An arginine flanked by acidic residues on a helix marked the binding site on the target, a bacterial heme oxygenase-like protein. The binder was a helical miniprotein of 63 residues. Every structure and outcome reported here came from computational prediction, and none was measured.

Target sequence: MPELDLEPIRELQAELDQHPLYTALRDITDLRLFMAHHVYPVWDFISLIKYLQDEVAPTRVPWLPGGDPAVRHFINQLVLEEESDAIPDAGGEIQYASHFEGYLAAMEEIDADAERPRRFLTQVAEQGVDAALYSDLVPLPARCFCETTFGFIRAGKPHMAAAALAFGREQAIPSMFRRLLAAAAIDAKRAPRFHQYLERHIHLDEDFHGPLSLRLLAALCDADAERIGEAEAAAEEAICARLRLWDGVLEAIEAAR

Starting binder: MSKREKKLEEFRKFYKKHPELSNRELFFIWKKSGDKSFEKTLEENWDIILENREKVEKEIEKQ

The two are predicted to dock like this:
């Protein structure tokens, strides 16, 4: 366990957990707006964990054993789940999809705009991430969030990305997604795919991702005081990025009424 | 309400007024502010923010 100063992090996480967005999602129209923003953090997460995978379980050859096998296992499993999760369909047949592709299907199910994120991906492939994020395809709150994610990757300091993963994603997701499931807009009959998305992430993150994400962070900090300070700052920045995203989503919902 | 809770409440009011600031810039202001207001801290450090924006833009152009 890294010796981070956890008090500032916990205070920010408490603000996120108590965010007014969760009680503001009243109907399917609100959910469409939420998903139109949230789809971009869902997409950028795969880049974050792939960056960390390259650091601790690289795909380069020749293969050499390195680091902590439990950390290699964790990151490889997280990538497998996010990029190609195995989901039974109605007939019990296993279907493979990324969580992003599943998110798009959940958007389509409720007539949310899944075409805009698809156009965004085309622009990323043709013109790069920065051009795509600054286009009119991406709502400003989502752009700011994704900029923060790619800012950690661009910094080239894996302990910062690991702190964002541990405190801004893995520790926050179970409570946050339970709050979303309790929202009036989230109805398993109207939005079964989104309901399943939230439940899948609660189960995956609650049981073992939290402790293992901290083990990954500890390995990358290597008891170095400068890295620990940088990890503390990155954790706080990542949580603030989500607070601001949620503030922006709430503003969009209220403006549409 | 604790001193830190009040500071966080003021920070959220501040960043809602400043959609033009990146999260990295907002967090720089948060860490730099001490007991000063966030608006004062932004004003005093605006040249640093502009310098960092130029540096990032040049790095992106190299890619």
């Amino acid at each position: 366990m890294p010796e981070l100063d956890l008090e500032p992090i916990r205070e920010l996480q408490a603000e996120l957990d108590q965010h007014p967005l969760y009680t503001a999602l009243r109907d399917i129209t609100d959910l469409r707006l939420f998903m139109a923003h949230h789809v971009y953090p869902v997409w950028d997460f795969i880049s974050l964990i792939k960056y960390l995978q390259d650091e601790v379980a690289p795909t380069r050859v020749p293969w050499l054993p390195g680091g902590d096998p439990a950390v290699r296992h964790f990151i490889n499993q997280l990538v497998l789940e996010e990029e190609s999760d195995a989901i039974p369909d109605a007939g019990g047949e296993i279907q493979y999809a990324s969580h992003f592709e599943g998110y798009l299907a959940a958007m389509e199910e409720i007539d949310a705009d899944a075409e805009r994120p698809r156009r965004f991906l085309t622009q990323v492939a043709e013109q790069g991430v920065d051009a795509a994020l600054y286009s009119d395809l991406v709502p400003l709150p989502a752009r700011c969030f994704c900029e923060t994610t790619f800012g950690f990757i661009r910094a080239g300091k894996p302990h910062m990305a690991a702190a964002a993963l541990a405190f801004g994603r893995e520790q926050a997701i179970p409570s946050m997604f339970r709050r979303l499931l309790a929202a009036a807009a989230i109805d398993a009959k109207r939005a079964p795919r989104f309901h399943q998305y939230l439940e899948r992430h609660i189960h995956l993150d609650e049981d073992f991702h939290g402790p293992l994400s901290l083990r990954l962070l500890a390995a990358l900090c290597d008891a170095d005081a400068e890295r620990i300070g940088e990890a503390e700052a990155a954790a706080e920045e990542a949580i603030c990025a989500r607070l601001r995203l949620w503030d922006g989503v709430l503003e969009a919902i209220e403006a549409a009424r | 309400m604790s001193k830190r809770e009040k500071k966080l409440e003021e920070f959220r009011k501040f960043y809602k007024k400043h959609p033009e600031l990146s999260n990295r810039e907002l967090f720089f202001i948060w860490k730099k502010s001490g007991d000063k207001s966030f608006e004062k801290t932004l004003e005093e450090n605006w040249d640093i923010i502009l310098e960092n924006r130029e540096k990032v833009e040049k790095e992106i152009e190299k890619q």

That arginine, target R244, lay against binder Y15 and L26 and hydrogen-bonded to binder N23 and the backbone of the preceding loop. On the binder's first helix, R4 formed a salt bridge with target E11, as did R12 with target E15 and D247. On its second helix, R24 paired with target E237, and F27 rested on target A233, E236 and E237. Each step made swaps in the incumbent, the best binder so far, and they were kept only if the prediction improved.

Step 1 introduced R4F and R12E, and predicted affinity fell sharply. Both arginines had paired with target acids, and the variant could not be placed reliably. A glutamate facing target E15 and D247 would be expected to repel them, although neither swap was tested alone.

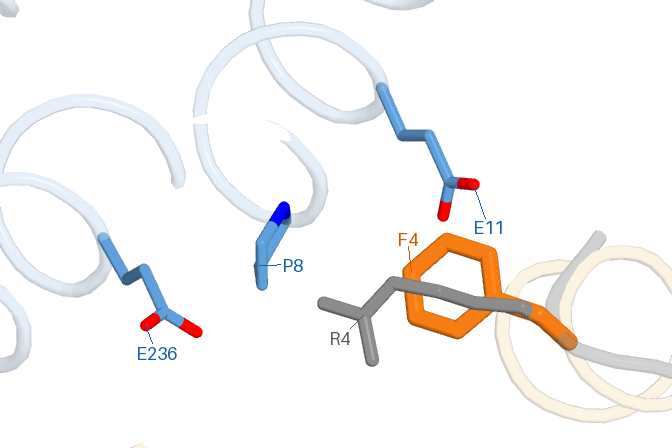
R4F, overlaid on the earlier pose near target P8, E11 and E236, with the old side chain gray, the new one orange and target residues blue. Only one of the repeated predictions is pictured each time, with dashes for its possible hydrogen bonds; some don't hold up in repeat predictions, and the text doesn't count them.

For step 2, Y15W with K16R, the computed result was neutral. The larger ring kept the hydrogen bond to target D247 and extended to target C240 and L243, while R16 formed salt bridges with target D247 and E251. The added contacts brought no clear gain, and the starting design remained the incumbent.

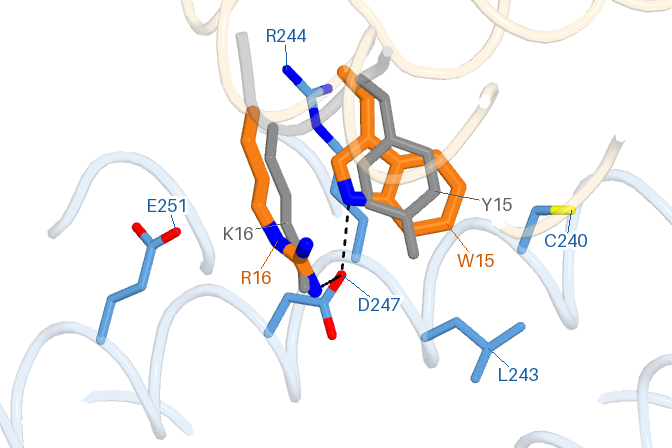
Y15W and K16R with target C240, L243, R244, D247 and E251.

Step 3, S22T with R24H, was predicted to improve binding. Loop residue 22 remained at the fringe of the interface, while histidine replaced the salt bridge to target E237 with a hydrogen bond and still lay against that residue. A charge pair was apparently unnecessary there. Both swaps entered the incumbent.

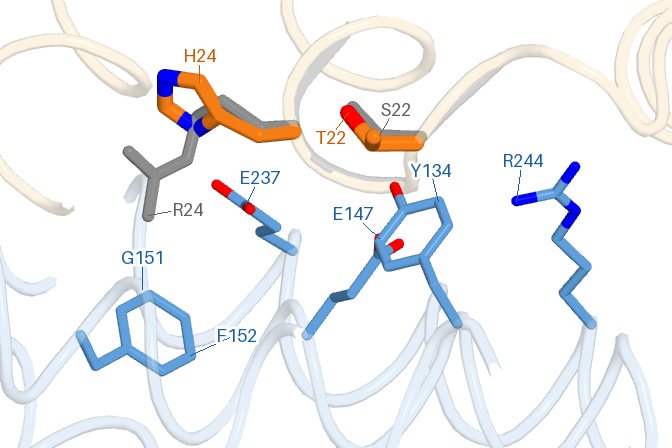
S22T and R24H with target Y134, E147, E237 and R244.

Step 4 combined Y15W with N23F and greatly lowered predicted affinity. No dependable pose emerged. Binder N23 had hydrogen-bonded to target T148, R244 and the backbone of C144, which a bulky phenyl ring cannot do. Because W15 had been tolerated in step 2, N23F was the likelier cause.

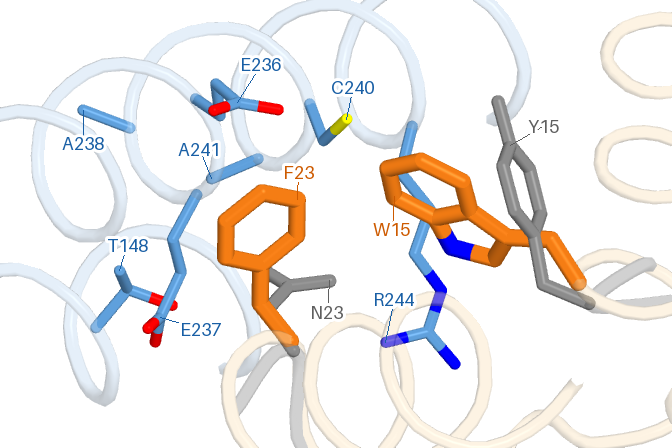
N23F and Y15W, overlaid on the earlier pose near target T148, C240, A241 and R244.

Step 5, R4I with W30H, amounted to a predicted setback. Isoleucine lay against target E7 and E11 but gave up the salt bridge, and binder E5 came close to the like-charged target E11. On the second helix, H30 lost the tryptophan's slight contact with target E236. Either swap could have contributed.

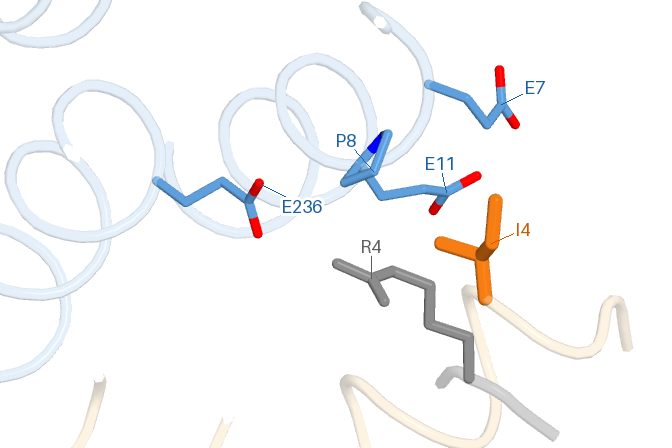
R4I with target E7, P8, E11 and E236.

With R4M and K16R, step 6 gave better predicted binding. Methionine also gave up the salt bridge, but its flexible, nonpolar chain lay along target E11, L12 and E15. Binder R16 paired with target E251, whereas lysine had only rested on target D247. The two swaps were carried forward together, their separate contributions unknown.

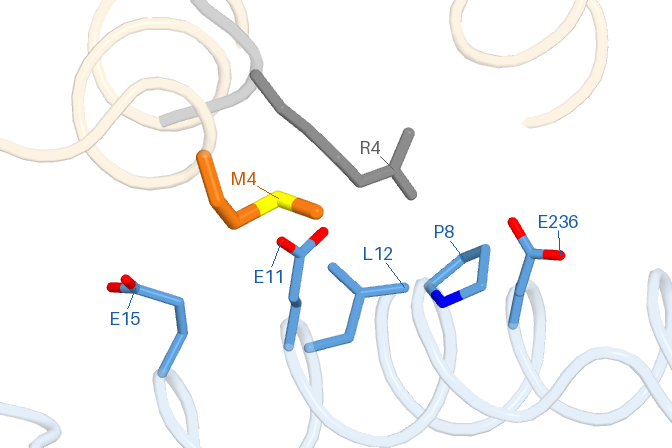
R4M with target P8, E11, L12 and E15.

Step 7 tested M4K and H24R, which left predicted affinity far below the incumbent's. Salt bridges to target E11 and E237 returned, but the binder shifted, position 4 left target L12 and E15, and the histidine's hydrogen bond disappeared. Matching charges to this acidic surface seemed not to compensate for the altered fit.

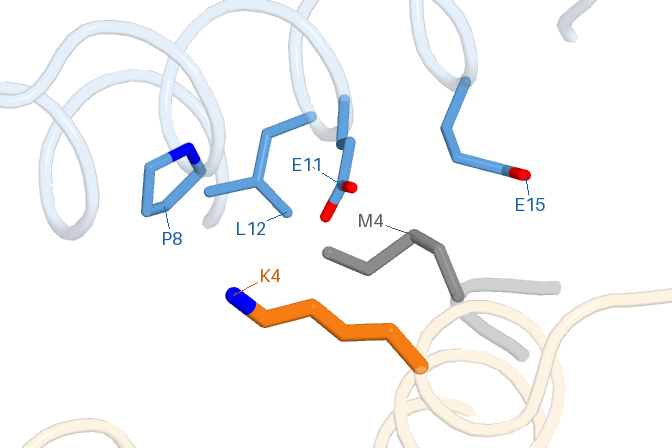
M4K with target P8, E11, L12 and E15.

For step 8, R12S with N23T, the computed result was a large setback, and the binder's position became uncertain. Serine could not replace the salt bridge from binder R12 to target D247. Threonine, shorter than asparagine and branched, probably could not reach the same hydrogen-bond partners around target T148.

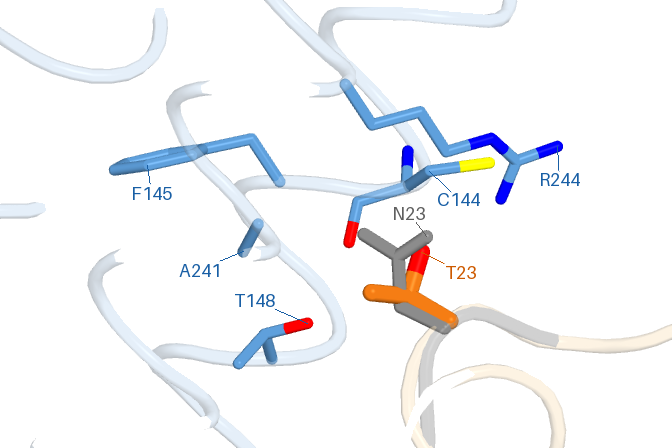
N23T, overlaid on the earlier pose near target C144, T148 and R244.

Step 9, M4F with R12W, was predicted to make binding much worse. With no trustworthy pose, the new contacts could not be assessed. Phenylalanine kept position 4 nonpolar, whereas tryptophan removed the positive charge facing target D247, plausibly the more disruptive change.

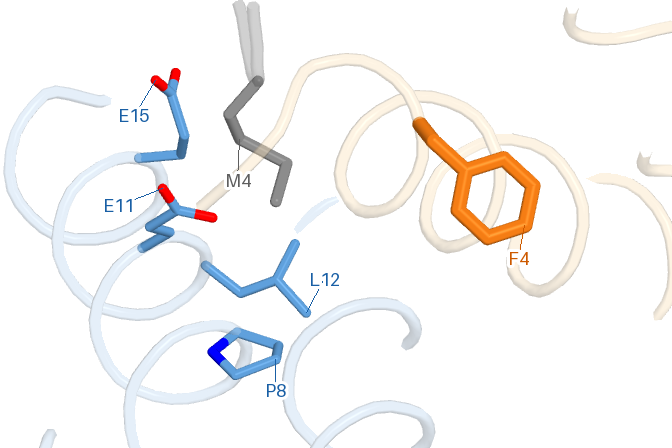
M4F, overlaid on the earlier pose near target P8, E11, L12 and E15.

Step 10 brought in Y15Q and W30H, and modelled affinity dropped steeply. Glutamine still touched target R244 but hydrogen-bonded to the backbone of target C240 instead of to D247. Binder H30 made no lasting contact, and binder M4 moved off target L12 and E15. The aromatic ring at position 15 may have helped hold the first helix in place.

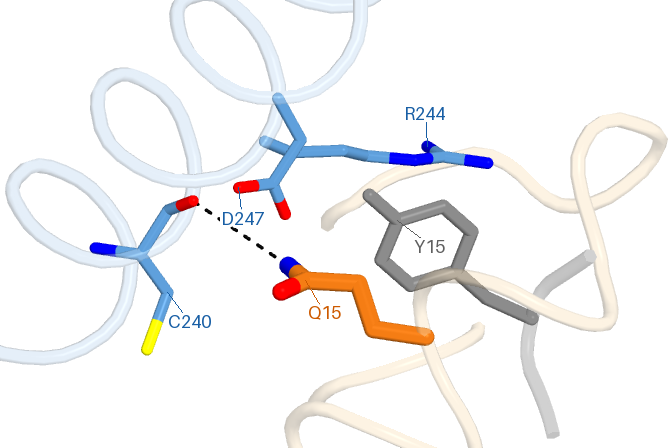
Y15Q with target C240, R244 and D247.

Step 11, H24R with E59R, was a predicted setback. Arginine at position 24 again exchanged the hydrogen bond to target E237 for a salt bridge, this time also touching target G151. On the third helix, position 59 lost its marginal contact with target R154. Together with steps 3 and 7, this suggested a preference for histidine at position 24, though no variant isolated it.

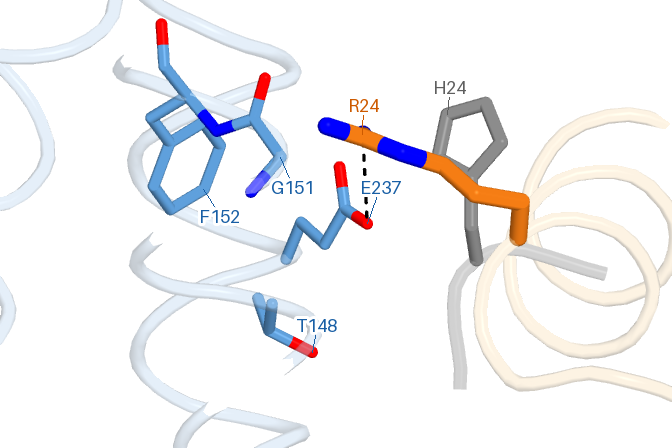
H24R with target T148, G151, F152 and E237.

With N23L and F27R, step 12 greatly weakened modelled binding, and no reliable complex was obtained. Leucine is close to asparagine in size but lacks the amide that had bonded to target C144, T148 and R244. Arginine, meanwhile, replaced a ring that had covered target A233, E236, E237 and C240.

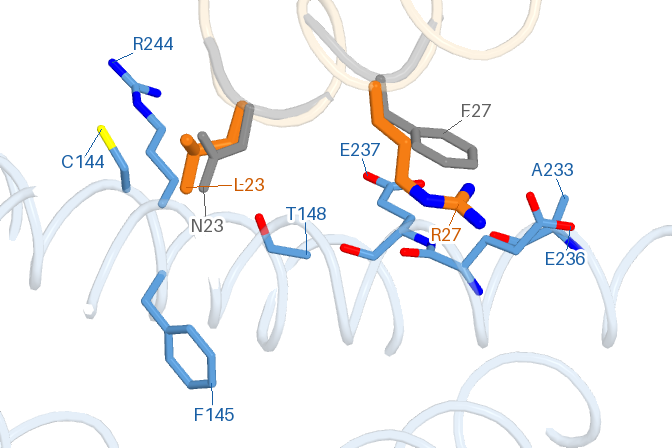
N23L and F27R, overlaid on the earlier pose near target C144, T148, A233, E236, E237 and R244.

Step 13 paired M4F with Y15W and raised predicted affinity, giving a new incumbent. Binder F4 lay on target E11 and L12, while W15 contacted target L243 and R244 and retained the hydrogen bond to D247. The backbone of binder H18 and L21 again bonded to target R244. Since both rings could be accommodated, the losses in steps 1, 4 and 9 more probably arose at positions 12 and 23.

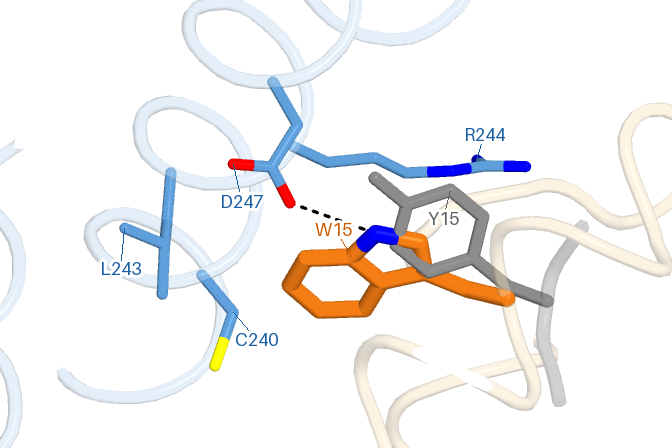
Y15W with target C240, L243, R244 and D247.

For step 14, T22I with F27W, the prediction was a large setback. The binder adopted a different pose, with I22 against target E147, T148 and G151, and W27 against target R244, away from the phenylalanine's former site. The added bulk of either residue may have been incompatible with the earlier arrangement.

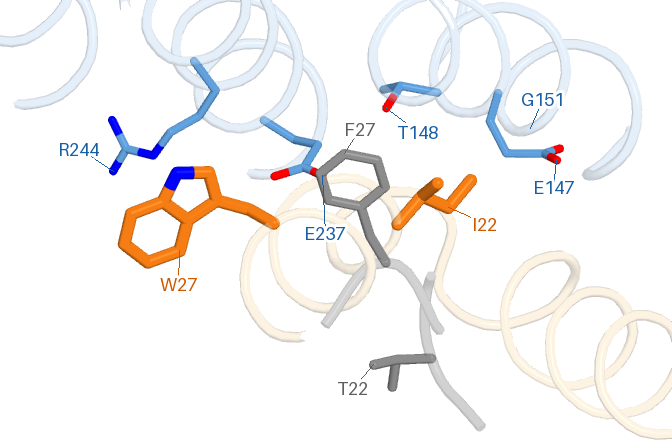
T22I and F27W, with the old binder overlaid on the new pose, near target E147, T148, G151, E237 and R244.

Step 15, P19A with K31L, was predicted to give far weaker binding and left the pose unresolved. Binder P19 had only grazed target L140 and R244, as K31 had target E236, so the contacts did not explain the loss. Proline may have helped to shape the loop.

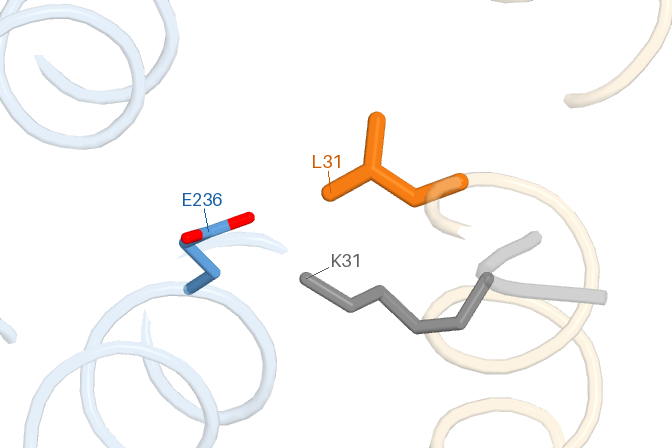
K31L, overlaid on the earlier pose near target E236.

Step 16 introduced R16D and P19W, which lowered expected affinity by a wide margin. Aspartate forfeited the salt bridge to target E251 and placed a negative charge beside target D247. Tryptophan spread over target L140, P141, C144, R244 and G248, but the binder shifted. That broad contact either failed to offset the repulsion or was itself disruptive.

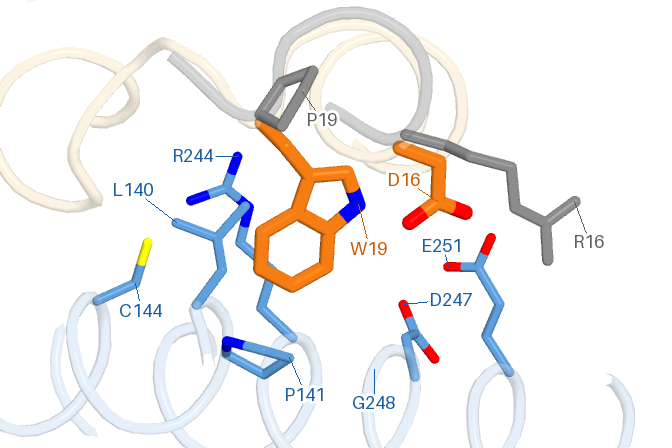
R16D and P19W with target L140, P141, C144, R244, D247 and E251.

Step 17, H24R with F27H, amounted to a large computed setback. In a displaced pose, R24 lay on target E236 instead of E237, and H27 hydrogen-bonded to target E15 and touched C240. Both positions thus lost their hold on target E237, which may have helped to seat the second helix.

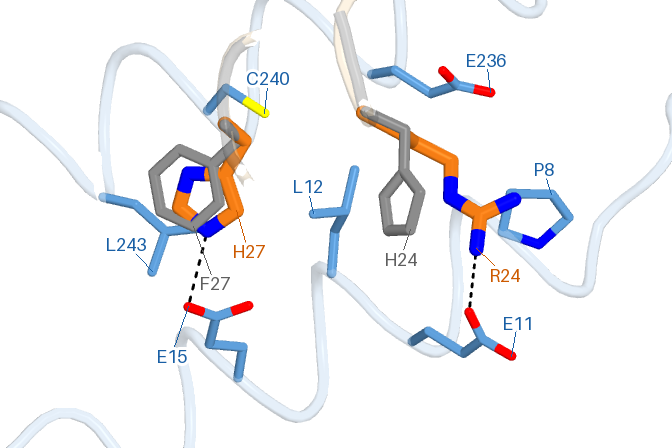
H24R and F27H, with the old binder overlaid on the new pose, near target E15, E236 and C240.

With N23L and H24G, step 18 made predicted binding much worse. The variant had no credible placement. Neither new side chain could supply the earlier hydrogen bonds to target C144, T148, R244 or E237, and glycine may also have loosened the helix.

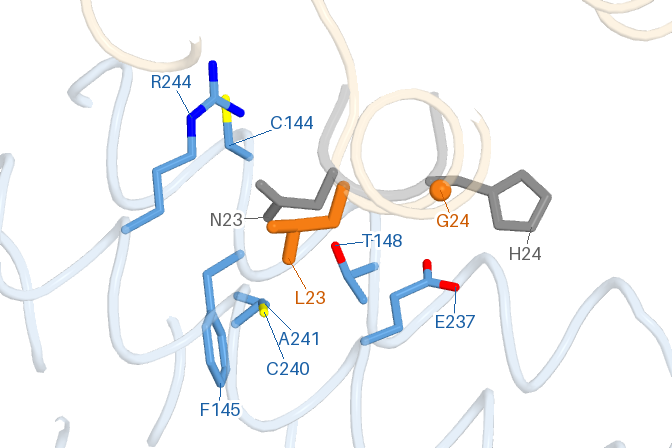
N23L and H24G, overlaid on the earlier pose near target C144, T148, E237 and R244.

The best design overall was the incumbent from step 13. It carried R4F, Y15W, K16R, S22T and R24H, had a confidently modelled interface, and was predicted to bind far better than the starting design.

Final binder: MSKFEKKLEEFRKFWRKHPELTNHELFFIWKKSGDKSFEKTLEENWDIILENREKVEKEIEKQ

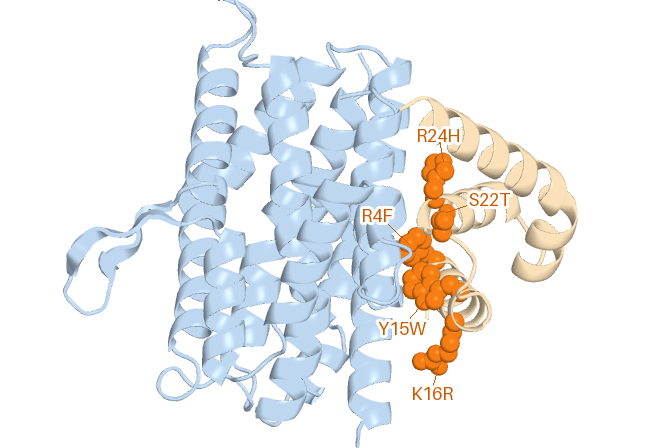
The final complex, with the target pale blue, the binder pale orange and side chains that differ from the start as orange spheres.

The predictions favored a binder that surrounded target R244 with packing and hydrogen bonds, although every preference was inferred from paired swaps. On the first helix, this meant phenylalanine or methionine at position 4 against target L12, arginine at 12 facing target E15 and D247, a hydrogen-bonding aromatic such as tryptophan or tyrosine at 15, and arginine at 16 reaching target E251. Beyond it, the favored design had proline at 19, threonine at 22, the small amide of asparagine at 23, histidine at 24 against target E237, and phenylalanine at 27. The predictions disfavored variants that replaced binder R12, N23 or F27, placed an acid at 12 or 16, or restored positive charge at 4 or 24, even where a salt bridge formed.